# Side-chain swaps in a minibinder for a Hippea DUF3783 protein

The target was a DUF3783 domain-containing protein from Hippea.

Target sequence: MERIRETDKRLFGEYAVLYAGFSKQERQRLIEFSRSHSKNLKVLFSCLGDTDRVVEDIFRGDDGRCLDENTDYPKTVIMSGFSEKELLEFLKKFKGLDIPVQLVAVLTETSKDWLFKDLIEELKKESEEIRKRKAQSNHKNQSS

Starting binder: MFEKLKEALKDKDARSFLRPSGVGLLVDVVGEVLKEGKLTREELFNLIKEYVPGASEDEARAAVALIAYEFDNFEEEQ

All structures and binding changes described here were predicted by computer, with none measured at the bench.

## The patch around target Leu11 and Glu84

The first variant was p.Arg61Asn. Binder Arg61 lay against target Leu11 and Glu84, forming a salt bridge with the latter. The modelled interface deteriorated severely. No reliable binding arrangement emerged, perhaps because short, neutral asparagine could replace neither arginine's reach nor its charge.

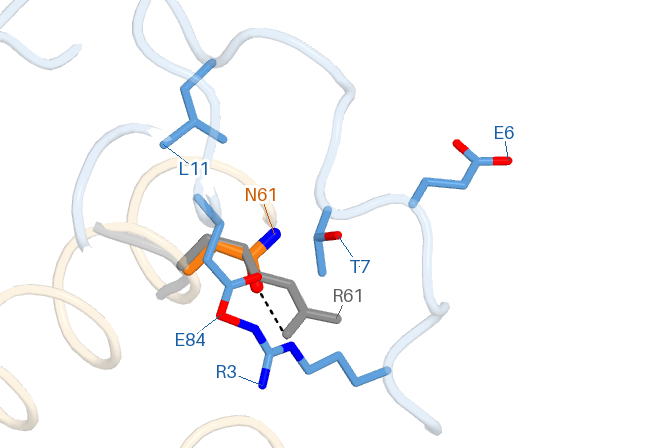
Binder p.Arg61Asn near target Leu11 and Glu84, with the old side chain gray, the new one orange and target residues blue. In every panel, a dashed line is a polar contact in that particular model; the text counts only contacts that most of the models share.

With p.Arg61Met, the same salt-bridging arginine gave way to a long, uncharged side chain. The modelled interaction got weaker. Methionine kept the Leu11 contact but lost Glu84, as did binder Val64. Together, these swaps suggested that length and positive charge both mattered, and the parent sequence kept Arg61.

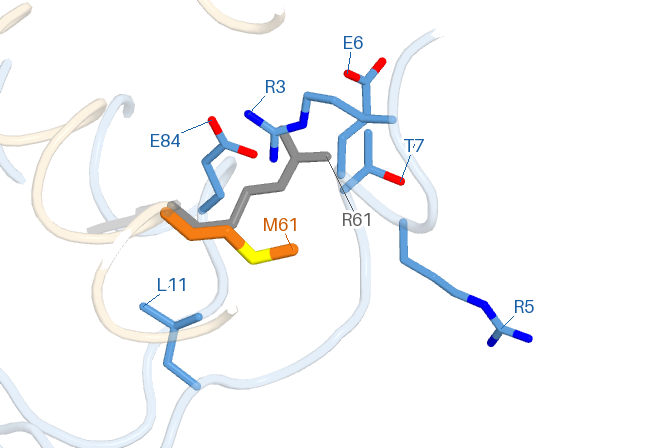
Binder p.Arg61Met with target Thr7, Leu11 and Glu84.

## Target Arg133, Lys95 and Thr7

The swap p.Leu25Tyr replaced a binder leucine resting against target Arg133. It was predicted to be advantageous and entered the parent sequence. Tyrosine also met Arg133, and its flat ring may have suited arginine's planar tip. Elsewhere, binder Arg41 gained a salt bridge to target Glu84, and binder Glu76 engaged target Arg5 and Thr7, so the benefit may not have been purely local.

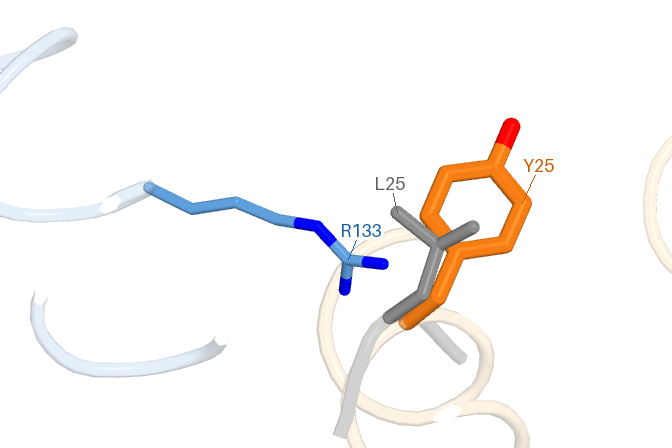
Binder p.Leu25Tyr beside target Arg133.

Binder Tyr69, which leaned on target Leu91 and Lys95, was changed by p.Tyr69Arg. The modelled interface deteriorated. Arginine touched Leu91 and Val104 and had a backbone hydrogen bond with Lys95, but a positive charge probably suited this greasy, lysine-edged patch less well than a ring.

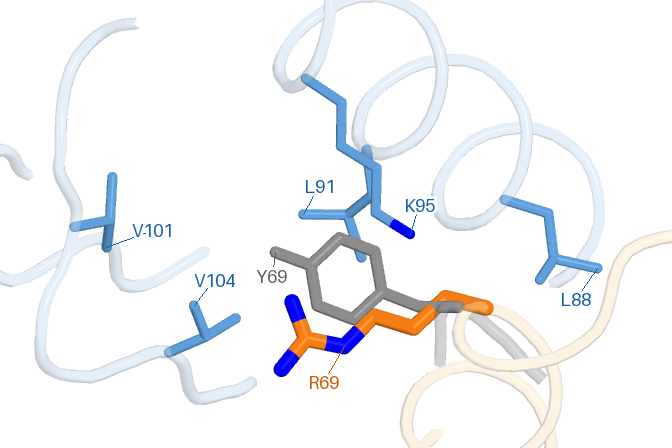
Binder p.Tyr69Arg among target Leu91, Lys95 and Val104.

In p.Tyr25Pro, the binder's ring against target Arg133 was exchanged for proline. This was predicted to be damaging. Proline only grazed target Ile130, and binder contacts with target Trp114 and Glu126 disappeared. It probably lacked the reach for Arg133 and may also have disturbed its helix.

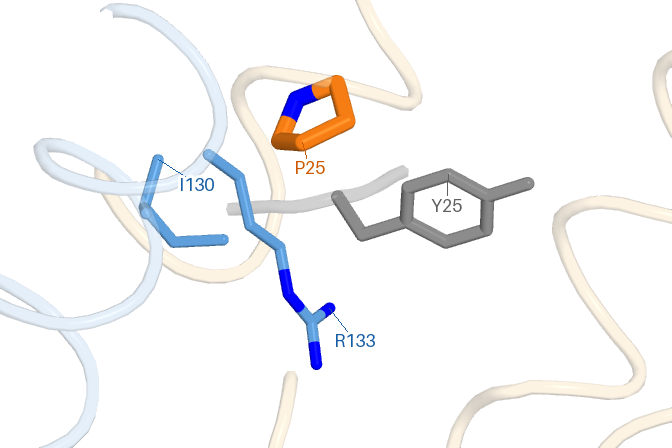
Binder p.Tyr25Pro with target Ile130 and Arg133.

Binder Glu42 merely brushed target Thr7 before p.Glu42Asn. The swap was predicted to be tolerated, without a gain, and was not kept. Asparagine found no consistent partner. The binder settled differently, gaining salt bridges to target Lys95, Arg133 and Lys134 while losing contacts with Trp114 and Glu126, changes that may have cancelled out.

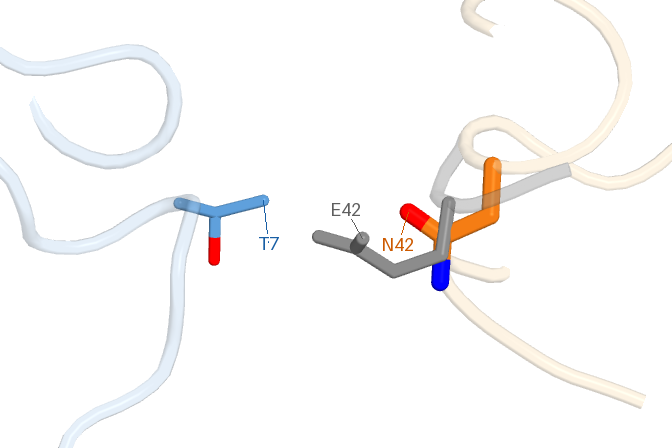
Binder p.Glu42Asn near target Thr7.

## Around target Glu126

The variant p.Ser21Ala removed the hydroxyl from a binder loop serine that sat against target Glu126. The modelled interaction got weaker. Alanine made only glancing contact with target Glu122 and Glu126, suggesting that a small polar group served this acidic surface better.

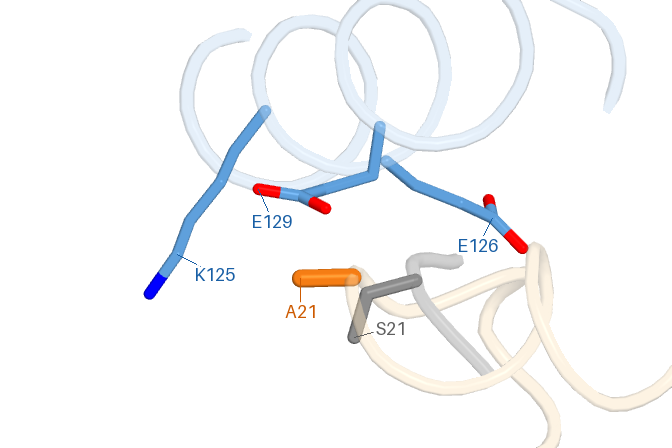
Binder p.Ser21Ala near target Lys125, Glu126 and Glu129.

At the same spot against target Glu126, p.Ser21His introduced a larger polar side chain. The modelled interface deteriorated. Histidine still met Glu126, but distant binder Glu76 lost its links to target Arg5 and Thr7. The ring may have been awkward to accommodate, and Ser21 stayed.

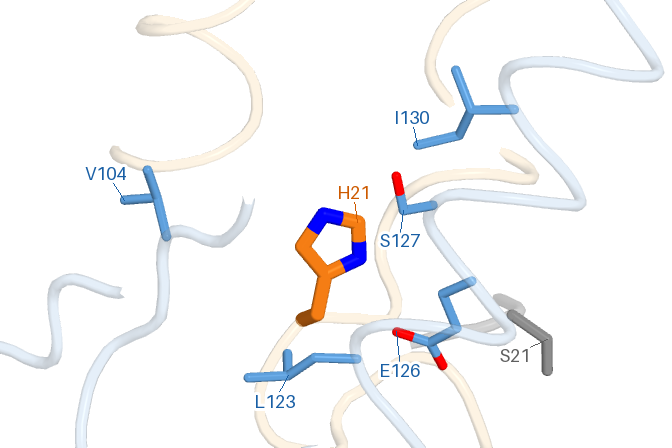
Binder p.Ser21His near target Leu123, Glu126 and Ile130, with the old binder overlaid on the new pose.

## The target loops at Phe12 and Thr108

Binder Asp58 touched target Leu11 and hydrogen-bonded to the backbone of Phe12. Swapping it in p.Asp58Tyr was predicted to be highly damaging. Tyrosine contacted target Leu11, Phe12 and Thr108 and bonded to the Leu107 backbone instead. However, binder Glu59 lost its packing against Thr108, and binder Gly24 and Tyr25 lost target Glu126 and Arg133. The ring seemed to make local contacts at the expense of the wider fit.

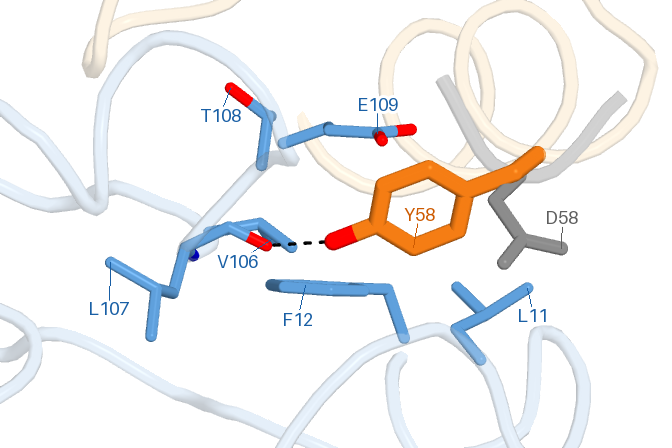
Binder p.Asp58Tyr among target Leu11, Phe12, Leu107 and Thr108.

Next door, p.Glu59Lys reversed the charge of a binder residue that rested on target Thr108 and hydrogen-bonded to Thr110. The modelled interaction got weaker. Lysine retained Thr108 but lost the hydrogen bond. Although target Glu109 nearby might have seemed to invite a positive charge, an acceptor for Thr110 apparently mattered more.

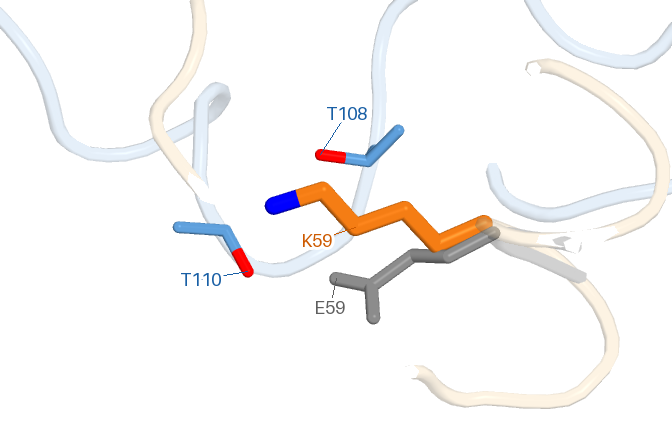
Binder p.Glu59Lys with target Thr108 and Thr110.

## Along target Ile130 and Arg133

The swap p.Tyr25Ile put a branched aliphatic side chain where the binder's tyrosine met target Arg133. The modelled interface deteriorated. Isoleucine still touched Arg133, but the binder repositioned and lost contacts with target Arg5, Thr7 and Trp114. Tyrosine's edge over leucine, proline and isoleucine pointed to a preference for a long, flat side chain.

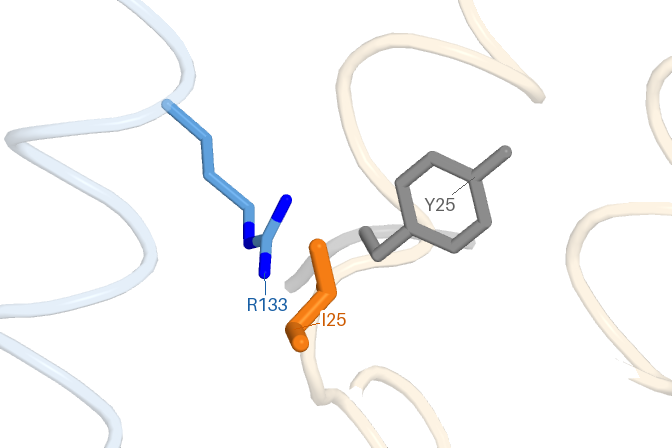
Binder p.Tyr25Ile beside target Arg133.

Binder Gly24 hydrogen-bonded through its backbone to target Glu126. Adding a side chain with p.Gly24Met was predicted to be damaging. Methionine reached target Ile130, but the hydrogen bond vanished, possibly because the bulk kept the binder backbone from approaching closely enough.

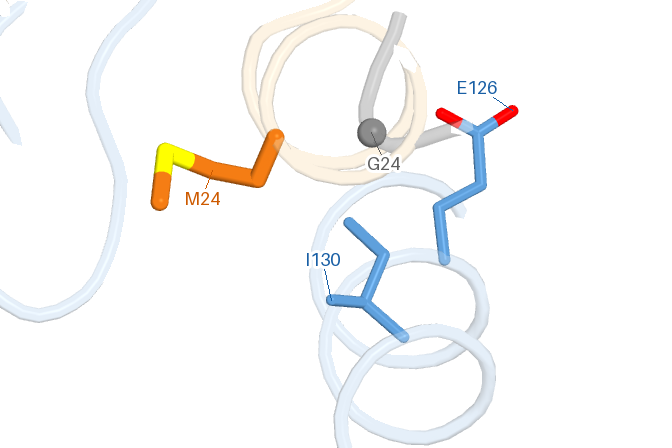
Binder p.Gly24Met with target Glu126 and Ile130.

## Target Val106, Leu11 and Leu88

In p.Ala62Glu, an acid replaced the binder alanine nestled against target Val106. The modelled interface deteriorated drastically. The binder could no longer be placed with confidence, most likely because a larger, charged group was a poor match for a snug hydrophobic site.

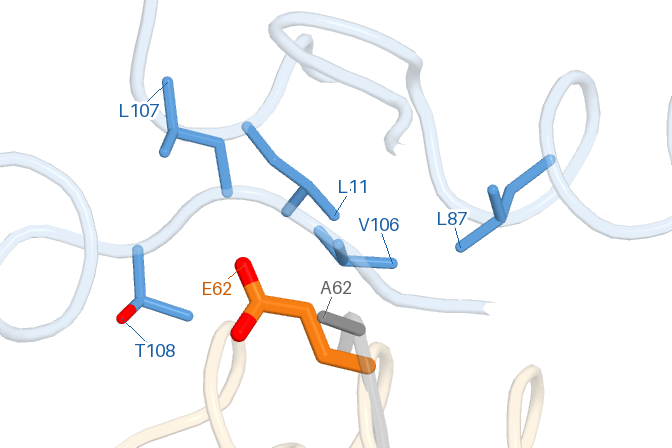
Binder p.Ala62Glu among target Leu11, Leu87 and Val106.

The variant p.Asp58Ile revisited the binder aspartate that touched target Leu11 and bonded to the Phe12 backbone. The modelled interaction got much weaker. Isoleucine contacted Leu11 and Glu84 in a displaced binder, whose Arg41 lost target Glu84 and Leu88. Like tyrosine, it gave up the bond to Phe12, which may have helped hold the binder in register.

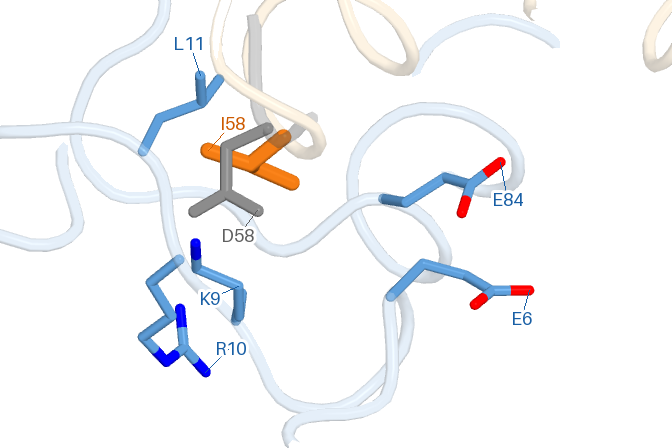
Binder p.Asp58Ile near target Leu11 and Glu84, with the old binder overlaid on the new pose.

Binder Arg41 formed a salt bridge with target Glu84 and lay along Leu88. Its replacement, p.Arg41Met, was predicted to be very damaging. Methionine touched both residues without the salt bridge, the binder moved, and binder Glu76 let go of target Arg5 and Thr7. As at position 61, packing apparently could not stand in for charge.

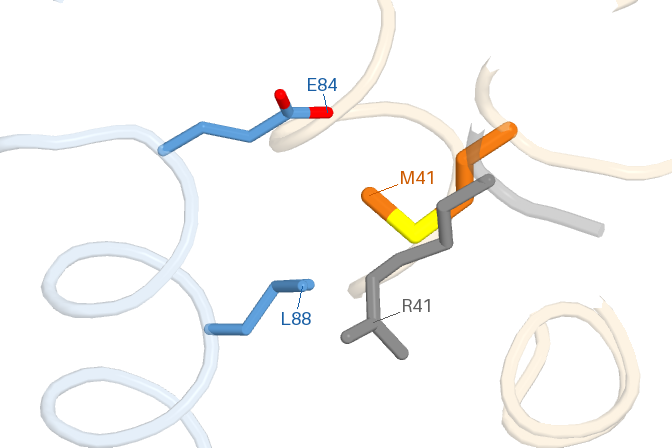
Binder p.Arg41Met with target Glu84 and Leu88.

## From target Trp114 to Lys134

The swap p.Pro20Leu altered a binder proline that contacted target Leu123. The modelled interface improved greatly, and Leu20 joined Tyr25 in the parent sequence. Leucine lodged among target Thr110, Ser111, Trp114, Leu119 and Glu122, probably filling a partly hydrophobic hollow that proline had left unused. Binder Phe17 also gained target Glu122 and Lys125, and binder Asp11 paired with target Arg133. Binder Arg19 left target Trp114, and binder Ser21 left target Glu126.

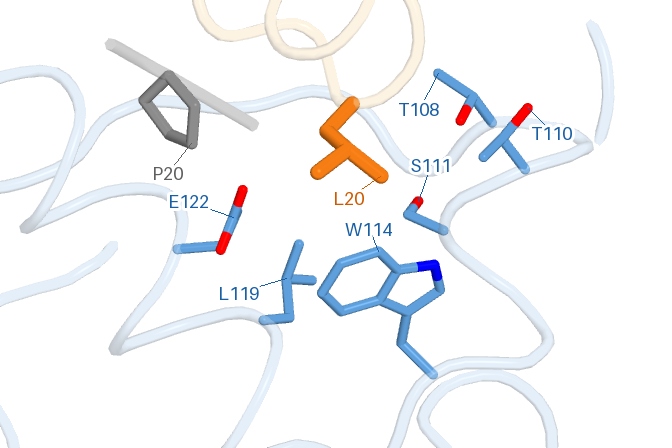
Binder p.Pro20Leu among target Thr110, Ser111, Trp114, Leu119 and Glu122, with the old binder overlaid on the new pose.

Binder Asp28, salt-bridged to target Lys134, was lengthened by p.Asp28Glu. The modelled interaction was essentially unchanged, so the parent sequence kept aspartate. Glutamate made the same bridge, suggesting that the flexible lysine could accommodate either length.

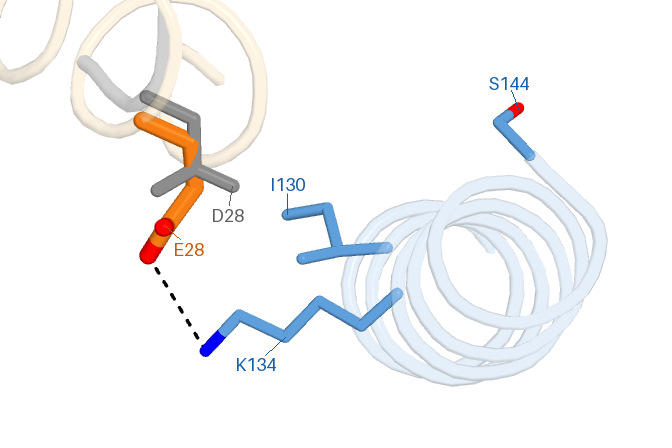
Binder p.Asp28Glu with target Ile130 and Lys134.

The variant p.Asp13Arg reversed the charge of a binder residue with no persistent target partner. The modelled interface deteriorated. Arginine formed a salt bridge with target Glu129, but binder Phe17 lost target Glu122 and Lys125, and binder Leu20 lost target Thr110. The new ion pair may have drawn this helix out of its better packing.

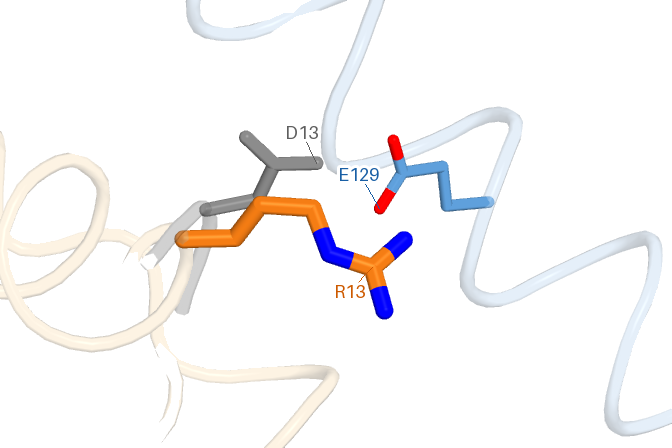
Binder p.Asp13Arg beside target Glu129.

## The target strand at Ala105 and Val106

In the Leu20 parent sequence, binder Ser21 sat against target Ala105 and Val106 and hydrogen-bonded to the Val106 backbone. With p.Ser21Gly, the modelled interaction got far weaker. Glycine made a hydrogen bond between its own backbone and that of Val106, but the packing was gone, and binder Leu20 lost target Leu119. Serine's small polar side chain may have steadied this loop.

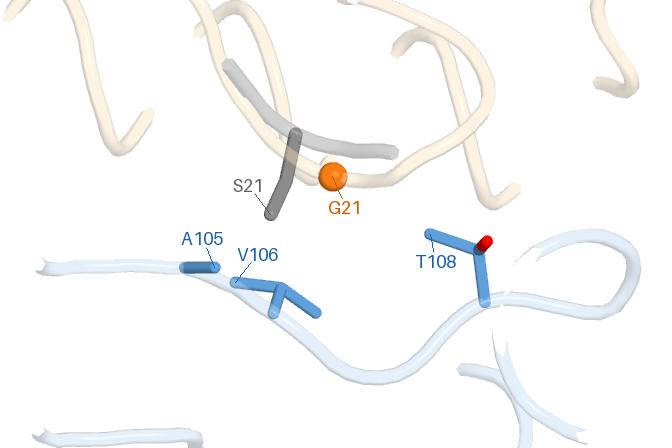
Binder p.Ser21Gly with target Ala105, Val106 and Thr108.

## What the target wants from a binder

The best design was p.Pro20Leu + p.Leu25Tyr. Its modelled interface was confidently predicted and much improved over the start.

Final binder: MFEKLKEALKDKDARSFLRLSGVGYLVDVVGEVLKEGKLTREELFNLIKEYVPGASEDEARAAVALIAYEFDNFEEEQ

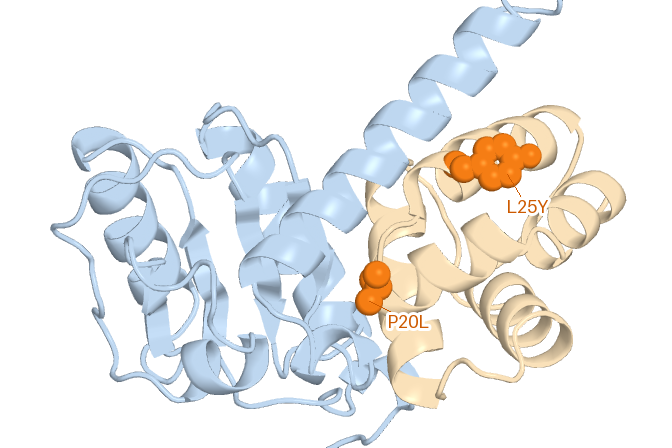
The whole final complex, with the target pale blue, the binder pale orange and the side chains that differ from the start as orange spheres.

The predictions favored a binder that gripped the target with two main regions. In binder positions 20 to 28, they favored hydrophobic leucine at 20 beside target Trp114 and Leu119, small polar serine at 21 against Val106, and glycine at 24 for a backbone bond to Glu126. Position 25 did best with an aromatic ring against target Arg133, while either acid served at 28 opposite Lys134.

In the other region, they favored arginines at binder positions 41 and 61, both paired with target Glu84. Aspartate at 58 and glutamate at 59 supplied hydrogen bonds to the target's Phe12 backbone and Thr110, despite the like charge of nearby Glu109. Small, nonpolar alanine suited position 62 against target Val106, and tyrosine suited 69 against Leu91 and Lys95. Position 42 appeared more forgiving.

The predictions argued against neutralizing either arginine, placing an acid at 62, trading the hydrogen bonds at 24, 58 or 59 for bulk or opposite charge, and putting arginine at 13 or 69. An added contact or salt bridge was not enough by itself, since several came with a poorer modelled fit elsewhere.